Q: The target is the DUF503 domain-containing protein from Sporosarcina.

Target sequence: MIIYAECIFFIPDVHSLKGKRSILKKMTDRVKNEFNVSIAEIDHQDLWQRTTLALVSVASVKAAAEGETKRAIRFLESNPEWEMTDLRLEYY

Starting minibinder: MKKKKKGEGMTLEELYKEFGAKLIEIFRLLRLQKRYREAKEEGASEEKIKRLERKVGKQAKKVKKAKKDLARLAKAIARKEKEEKARQ

Predicted structure:
């Protein structure tokens, strides 16, 4: 069972790739440590104020994997330094 | 940093995470291919189209390697799941 989430964020007060990288590292490290999901930036690497993150959950129990993925997304959304502008979920 | 024990298998949780990480490489390629296709349709500069084509090519090579890893990981996962079922 595979759950794929694609999240797009806008980062209004960032003016360098270094500033963006700091926010991304903080948030993705927390997700990796606190949730059983894989996460990486998959688009907008060249833009300072935009990022697309992919989350993938692979598990044998569907309800737990879905809950874990949604909690990770809520955690990402809770960061006031950015705003989620799009969310897409796919189940495989 | 190669601190993993030799001869010691990964846990199911670790295998699932590795599998997910390799899947992300495939999703990254799909997104790059979409950008390349859209740039051609919108009549973007030849330089932009060429840069995207190179990025797609680089990512395609990573996906080729990731597919081999995915096949190996799928077998390891199946074995581990079977072993855990047998212990119940």

A: All structures and effects on binding discussed here come from computation rather than measurement.

Q: With the starting design as the reference, what does glycine in place of the binder's Glu13 do?

A: The change is predicted to be harmless. Glu13, in the binder's first helix, rests against the target's loop residue Asn36, which glycine only grazes. The glutamate's contact seems to be worth little, and the reference stays.

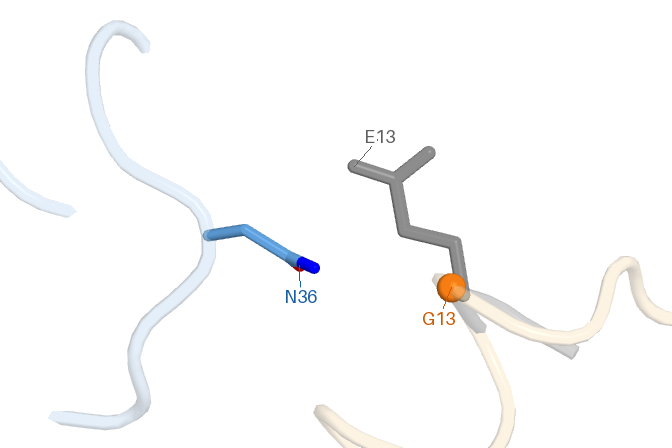
Glycine (orange) in place of Glu13 (gray), with the target's Asn36 in blue. In every panel, a dashed line is a polar contact in that particular model; the text counts only contacts that most of the models share.

Q: What about glutamine in place of Lys17, one helical turn along?

A: It is predicted to be neutral and is not kept. Lys17 hydrogen-bonds to the backbone of the target's Lys32 and lies against Asn36. Glutamine instead touches the target's Val37 and bonds to its backbone, while the binder's own backbone still bonds to Ser38. One long hydrogen-bond donor can apparently stand in for another.

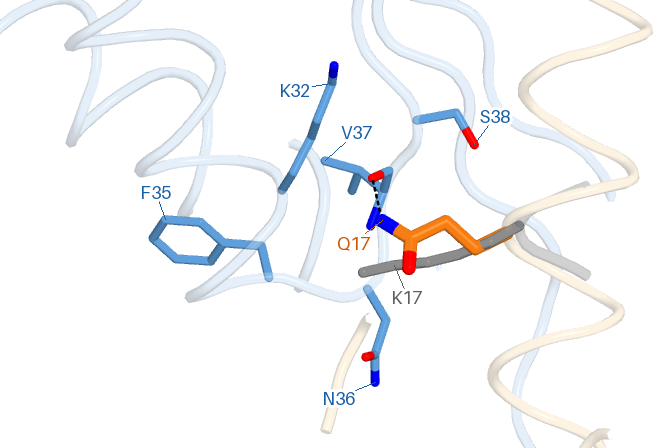
Glutamine in place of Lys17, near the target's Lys32, Asn36, Val37 and Ser38.

Q: How does the second helix respond to arginine in place of Lys55 and lysine in place of Glu81?

A: Together they are predicted to be harmless, leaving the reference as it is. The salt bridge from Lys55 to the target's Asp46 disappears, and arginine just brushes Gln45. Position 81 hardly reaches the target's Ser60 either way, though the binder's Tyr16 gains a hydrogen bond to that serine. The salt bridge may be dispensable, or its loss may be offset.

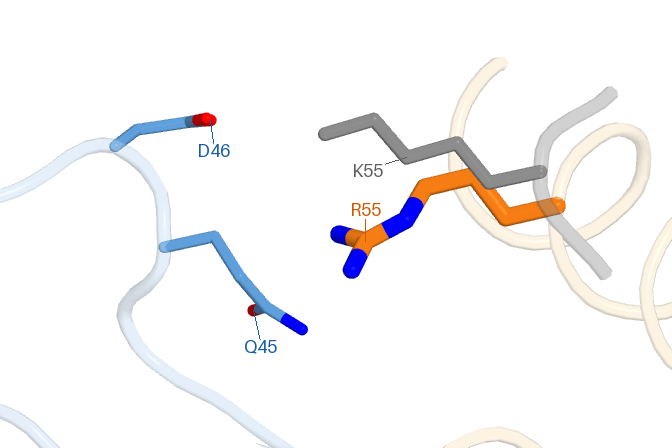
Arginine in place of Lys55, beside the target's Gln45 and Asp46.

Q: Back on the first helix, does phenylalanine in place of Tyr16 matter?

A: The prediction is that it makes no real difference. Both rings lie against the target's strand residues Val58 and Ala59, so the tyrosine hydroxyl appears to add little. Tyr16 stays.

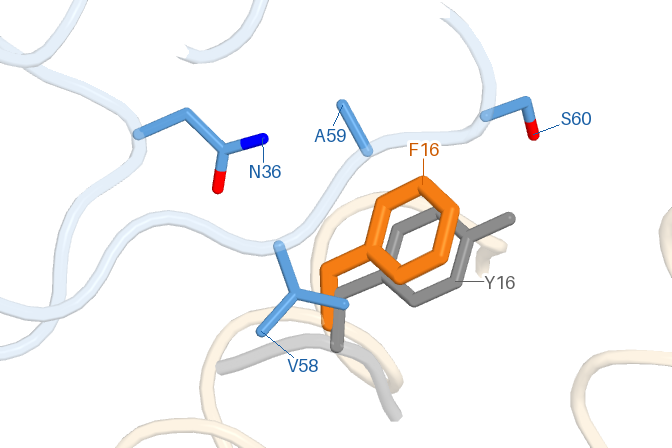
Phenylalanine in place of Tyr16, by the target's Val58, Ala59 and Ser60.

Q: And serine in place of Lys17?

A: That is predicted to be harmful, so lysine remains. The binder's backbone still bonds to the target's Ser38, but the hydrogen bond to the Lys32 backbone and the contact with Asn36 are gone. Unlike glutamine, serine is probably too short to find another partner.

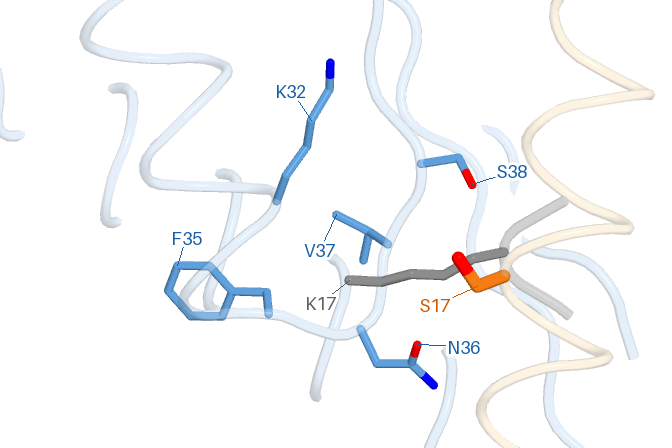
Serine in place of Lys17, with the target's Lys32, Asn36 and Ser38.

Q: What happens with asparagine in place of Phe27?

A: This change is predicted to be very harmful and is dropped. Phe27 sits against Tyr4, Val56 and Tyr92 on the target's strands, while the asparagine variant cannot be placed on the target with confidence. A small polar amide is likely a poor cover for that aromatic, nonpolar patch.

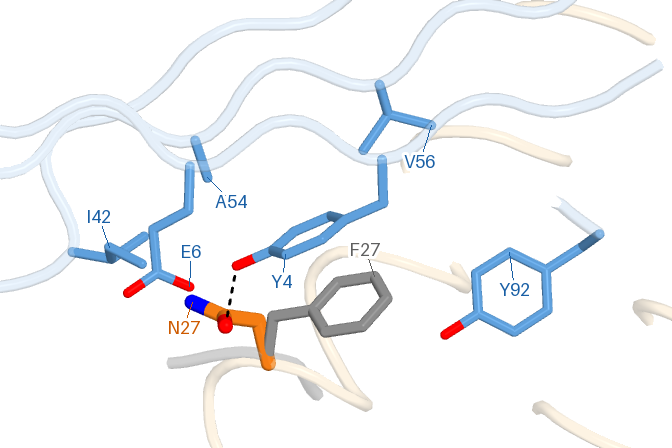
Asparagine in place of Phe27, near the target's Tyr4, Val56 and Tyr92.

Q: How does leucine in place of Glu13 fare?

A: It is predicted to be helpful, and this design becomes the reference. Both side chains lean on the target's Asn36, so the contacts alone do not explain the gain. Leucine favors a helix and brings no charge to the interface, either of which might matter.

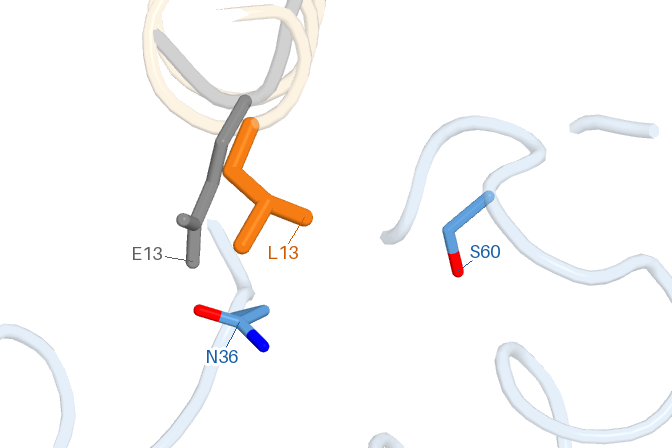
Leucine in place of Glu13, with the target's Asn36 and Ser60.

Q: With Leu13 carried forward, what comes of serine in place of Tyr16 plus arginine in place of Lys17?

A: The pair is predicted to be harmful, and neither is kept. Serine gives up the ring's contact with the target's Ala59 and scarcely reaches Val58. Arginine exchanges the bond to the target's Lys32 backbone for hydrogen bonds to Asn36 and the Phe35 backbone. Lost packing at position 16 is a plausible cause, but the two effects cannot be separated.

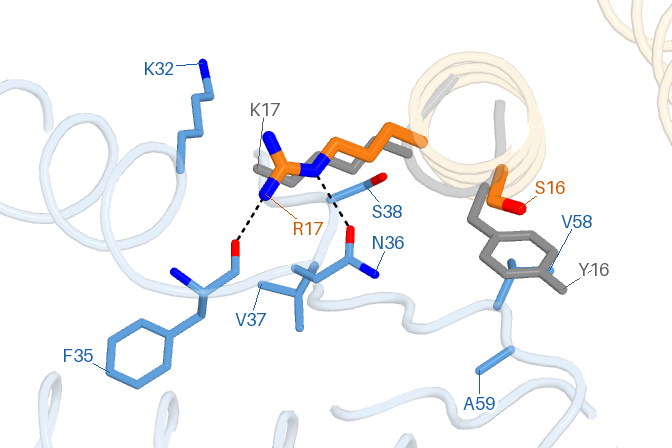
Serine in place of Tyr16 and arginine in place of Lys17, near the target's Phe35, Asn36, Val58 and Ala59.

Q: What of arginine in place of Tyr16, together with phenylalanine in place of Leu23?

A: This combination is predicted to be helpful, and both changes enter the reference. Arginine's long side chain lies along the target's Val58 and Ala59, as tyrosine did. Phe23 keeps leucine's contacts with the target's Ile2 and Val56 and also reaches Tyr92. Nearby, the binder's Phe19 picks up Ile2, while Phe27 lets go of Val56. Fuller coverage of the nonpolar patch could contribute, though this trial cannot credit either change alone.

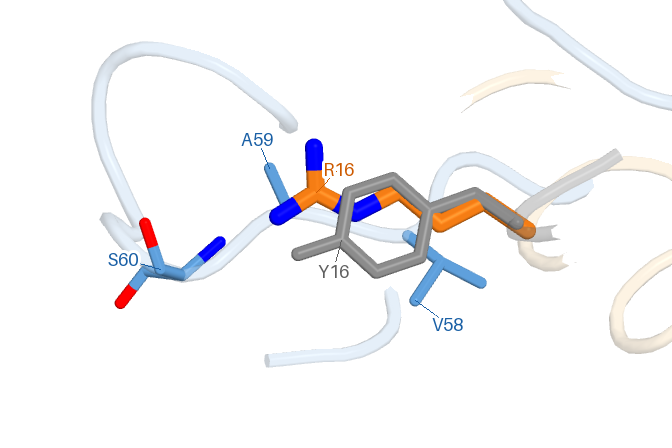
Arginine in place of Tyr16, by the target's Val58, Ala59 and Ser60.

Q: On that reference, what does valine in place of Phe27 do?

A: Valine is predicted to be harmful, so Phe27 stays. It still meets the target's Tyr4 but loses Tyr92. The binder's Phe23 now touches Tyr4 too, and its Arg31 comes close to the like charge of the target's Arg88. Taken with the asparagine result, this suggests that position 27 needs size as well as nonpolar character.

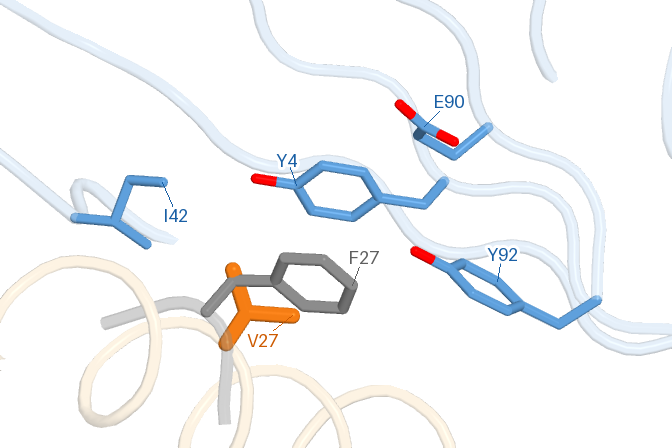
Valine in place of Phe27, near the target's Tyr4 and Tyr92.

Q: And phenylalanine in place of Arg16?

A: The change is predicted to be harmful and is set aside. Either residue lies against the target's Val58 and Ala59, so those contacts do not explain it. Elsewhere, the binder's Lys17 loses a hydrogen bond to the target's Phe35 backbone, while its Glu81 gains one to Ser60. Since phenylalanine earlier matched tyrosine, arginine may account for some of the gain it shared with Phe23.

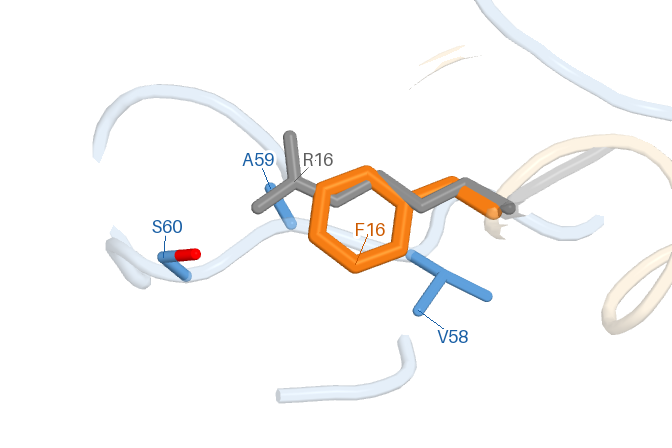
Phenylalanine in place of Arg16, beside the target's Val58, Ala59 and Ser60.

Q: What follows from alanine in place of Ile24 and asparagine in place of Arg31?

A: Jointly, they are predicted to be severely harmful, and the reference stands. Ile24 nestles among the target's Ser38, Ile39, Ala40, Ala54 and Val56, whereas alanine merely skims Ile42. Arg31 forms salt bridges with the target's Glu6 and Asp43; asparagine touches Asp43 but has no charge to pair with it. Farther along the binder, Arg16 loses Ala59, Lys17 its bond to Phe35, and Ala21 its bond to Ser38, although Phe23 gains Tyr4. Both the lost packing and the lost charge could be responsible.

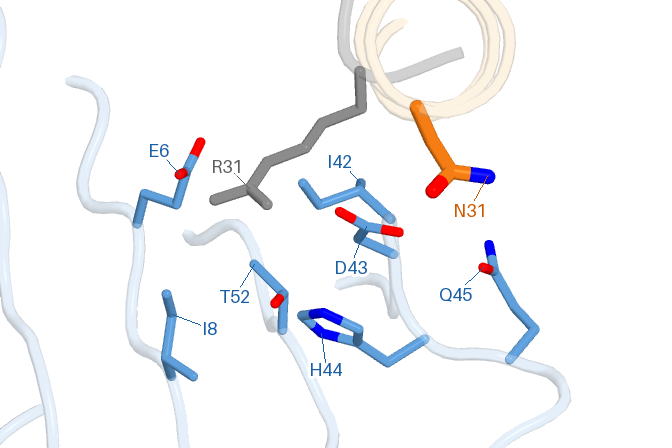
Asparagine in place of Arg31, with the target's Glu6, Ile42 and Asp43.

Q: How about glutamate in place of Leu13, along with leucine in place of Arg16?

A: These are predicted to be strongly harmful together, so both are discarded. Glutamate makes only faint contact with the target's Asn36, and Leu16 holds Val58 but loses Ala59. Returning to glutamate reverses an earlier predicted gain, but how much of this large drop comes from each position is unclear.

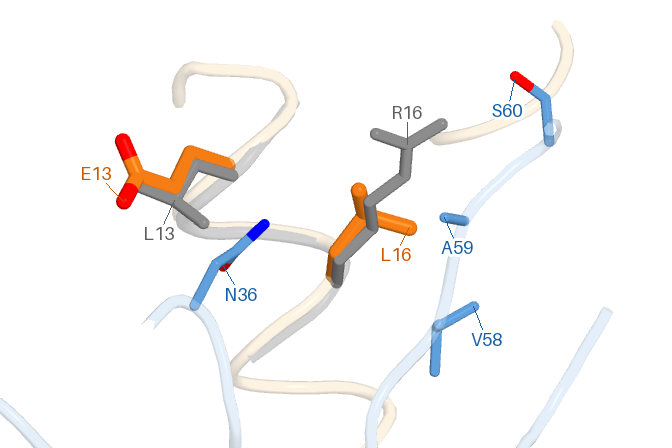
Glutamate in place of Leu13 and leucine in place of Arg16, near the target's Asn36, Val58 and Ala59.

Q: What is the effect of lysine in place of Gly20 and tryptophan in place of Glu81?

A: The pairing is predicted to be very harmful and is not adopted. No reliable bound arrangement emerges, so there are no new contacts to read. In the reference, Gly20 lightly touches the target's Ser38 and Val56, and Glu81 lightly touches Ser60. Glycine may let the first helix sit close to the strands, where lysine would not fit, but the bulky tryptophan could also be at fault.

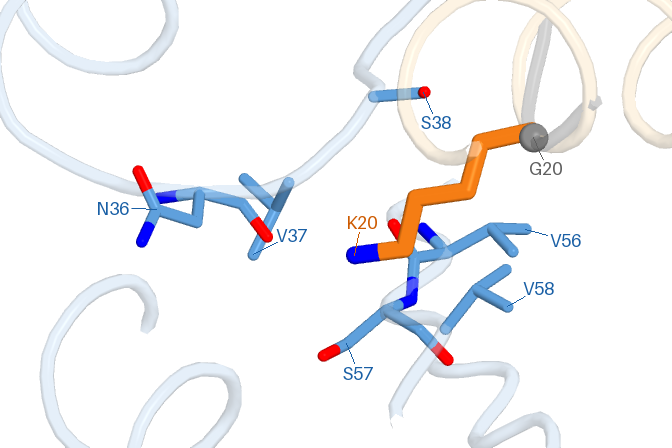
Lysine in place of Gly20, laid onto the reference's pose, near the target's Ser38, Val56 and Val58.

Q: Does threonine in place of Leu13 alter anything?

A: It is predicted to be harmless, with no gain, so leucine is retained. Threonine has only marginal contact with the target's Asn36, which suggests that snug packing there is not the source of leucine's advantage over glutamate. Nor is removing the charge clearly enough, since glycine brought no gain.

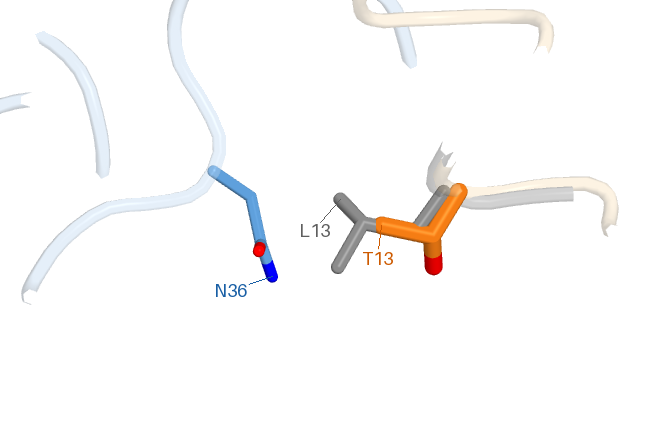
Threonine in place of Leu13, beside the target's Asn36.

Q: And serine in place of Arg16, with phenylalanine in place of Arg28?

A: The two are predicted to be highly harmful in combination, and the reference is unchanged. The variant's position on the target is too uncertain to interpret. In the reference, Arg16 covers the target's Val58 and Ala59, while Arg28 hydrogen-bonds to the Glu41 backbone and leans on Ile42. Serine lacks the reach and a phenyl ring cannot donate that bond, so either could contribute.

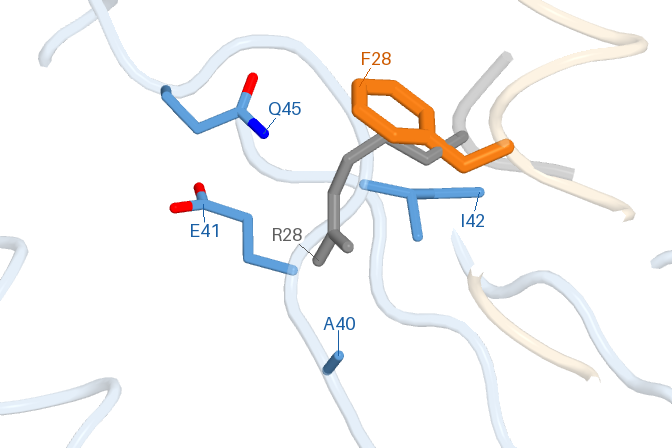
Phenylalanine in place of Arg28, near the target's Ala40, Glu41 and Ile42.

Q: Which design comes out best overall?

A: The one with leucine in place of Glu13, arginine in place of Tyr16 and phenylalanine in place of Leu23. It is predicted to bind far better than the starting design, with a confidently modelled interface.

Final sequence: MKKKKKGEGMTLLELRKEFGAKFIEIFRLLRLQKRYREAKEEGASEEKIKRLERKVGKQAKKVKKAKKDLARLAKAIARKEKEEKARQ

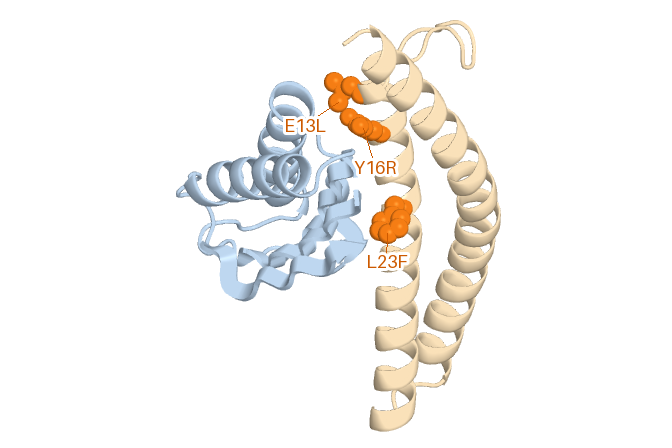
The final complex, with the target in pale blue, the binder in pale orange and the side chains that differ from the start as orange spheres.

Q: So what does this target want from a binder?

A: The predictions favor a helix that lays large nonpolar side chains across the target's strands. The binder's Phe27, against Tyr4 and Tyr92, has the clearest support. Beside it, Phe19, Phe23 and Ile24 cover Ile2, Val56 and their neighbors, though none was tested alone.

At one end, the predictions favor arginine at binder position 16 over the target's Val58 and Ala59, a long donor such as lysine or glutamine at 17 for the nearby backbone, and leucine or threonine at 13. At the other, the best design keeps Arg28 bonded to the target's Glu41 backbone, Arg31 paired with Glu6 and Asp43, and Arg35 paired with Asp43, although their individual worth is untested.

The predictions argue against small or polar residues at binder position 27, serine at 17 and glutamate at 13. On the weaker evidence of paired changes, they also discourage shortening positions 16 or 24, replacing the arginines at 28 or 31, and adding bulk at Gly20.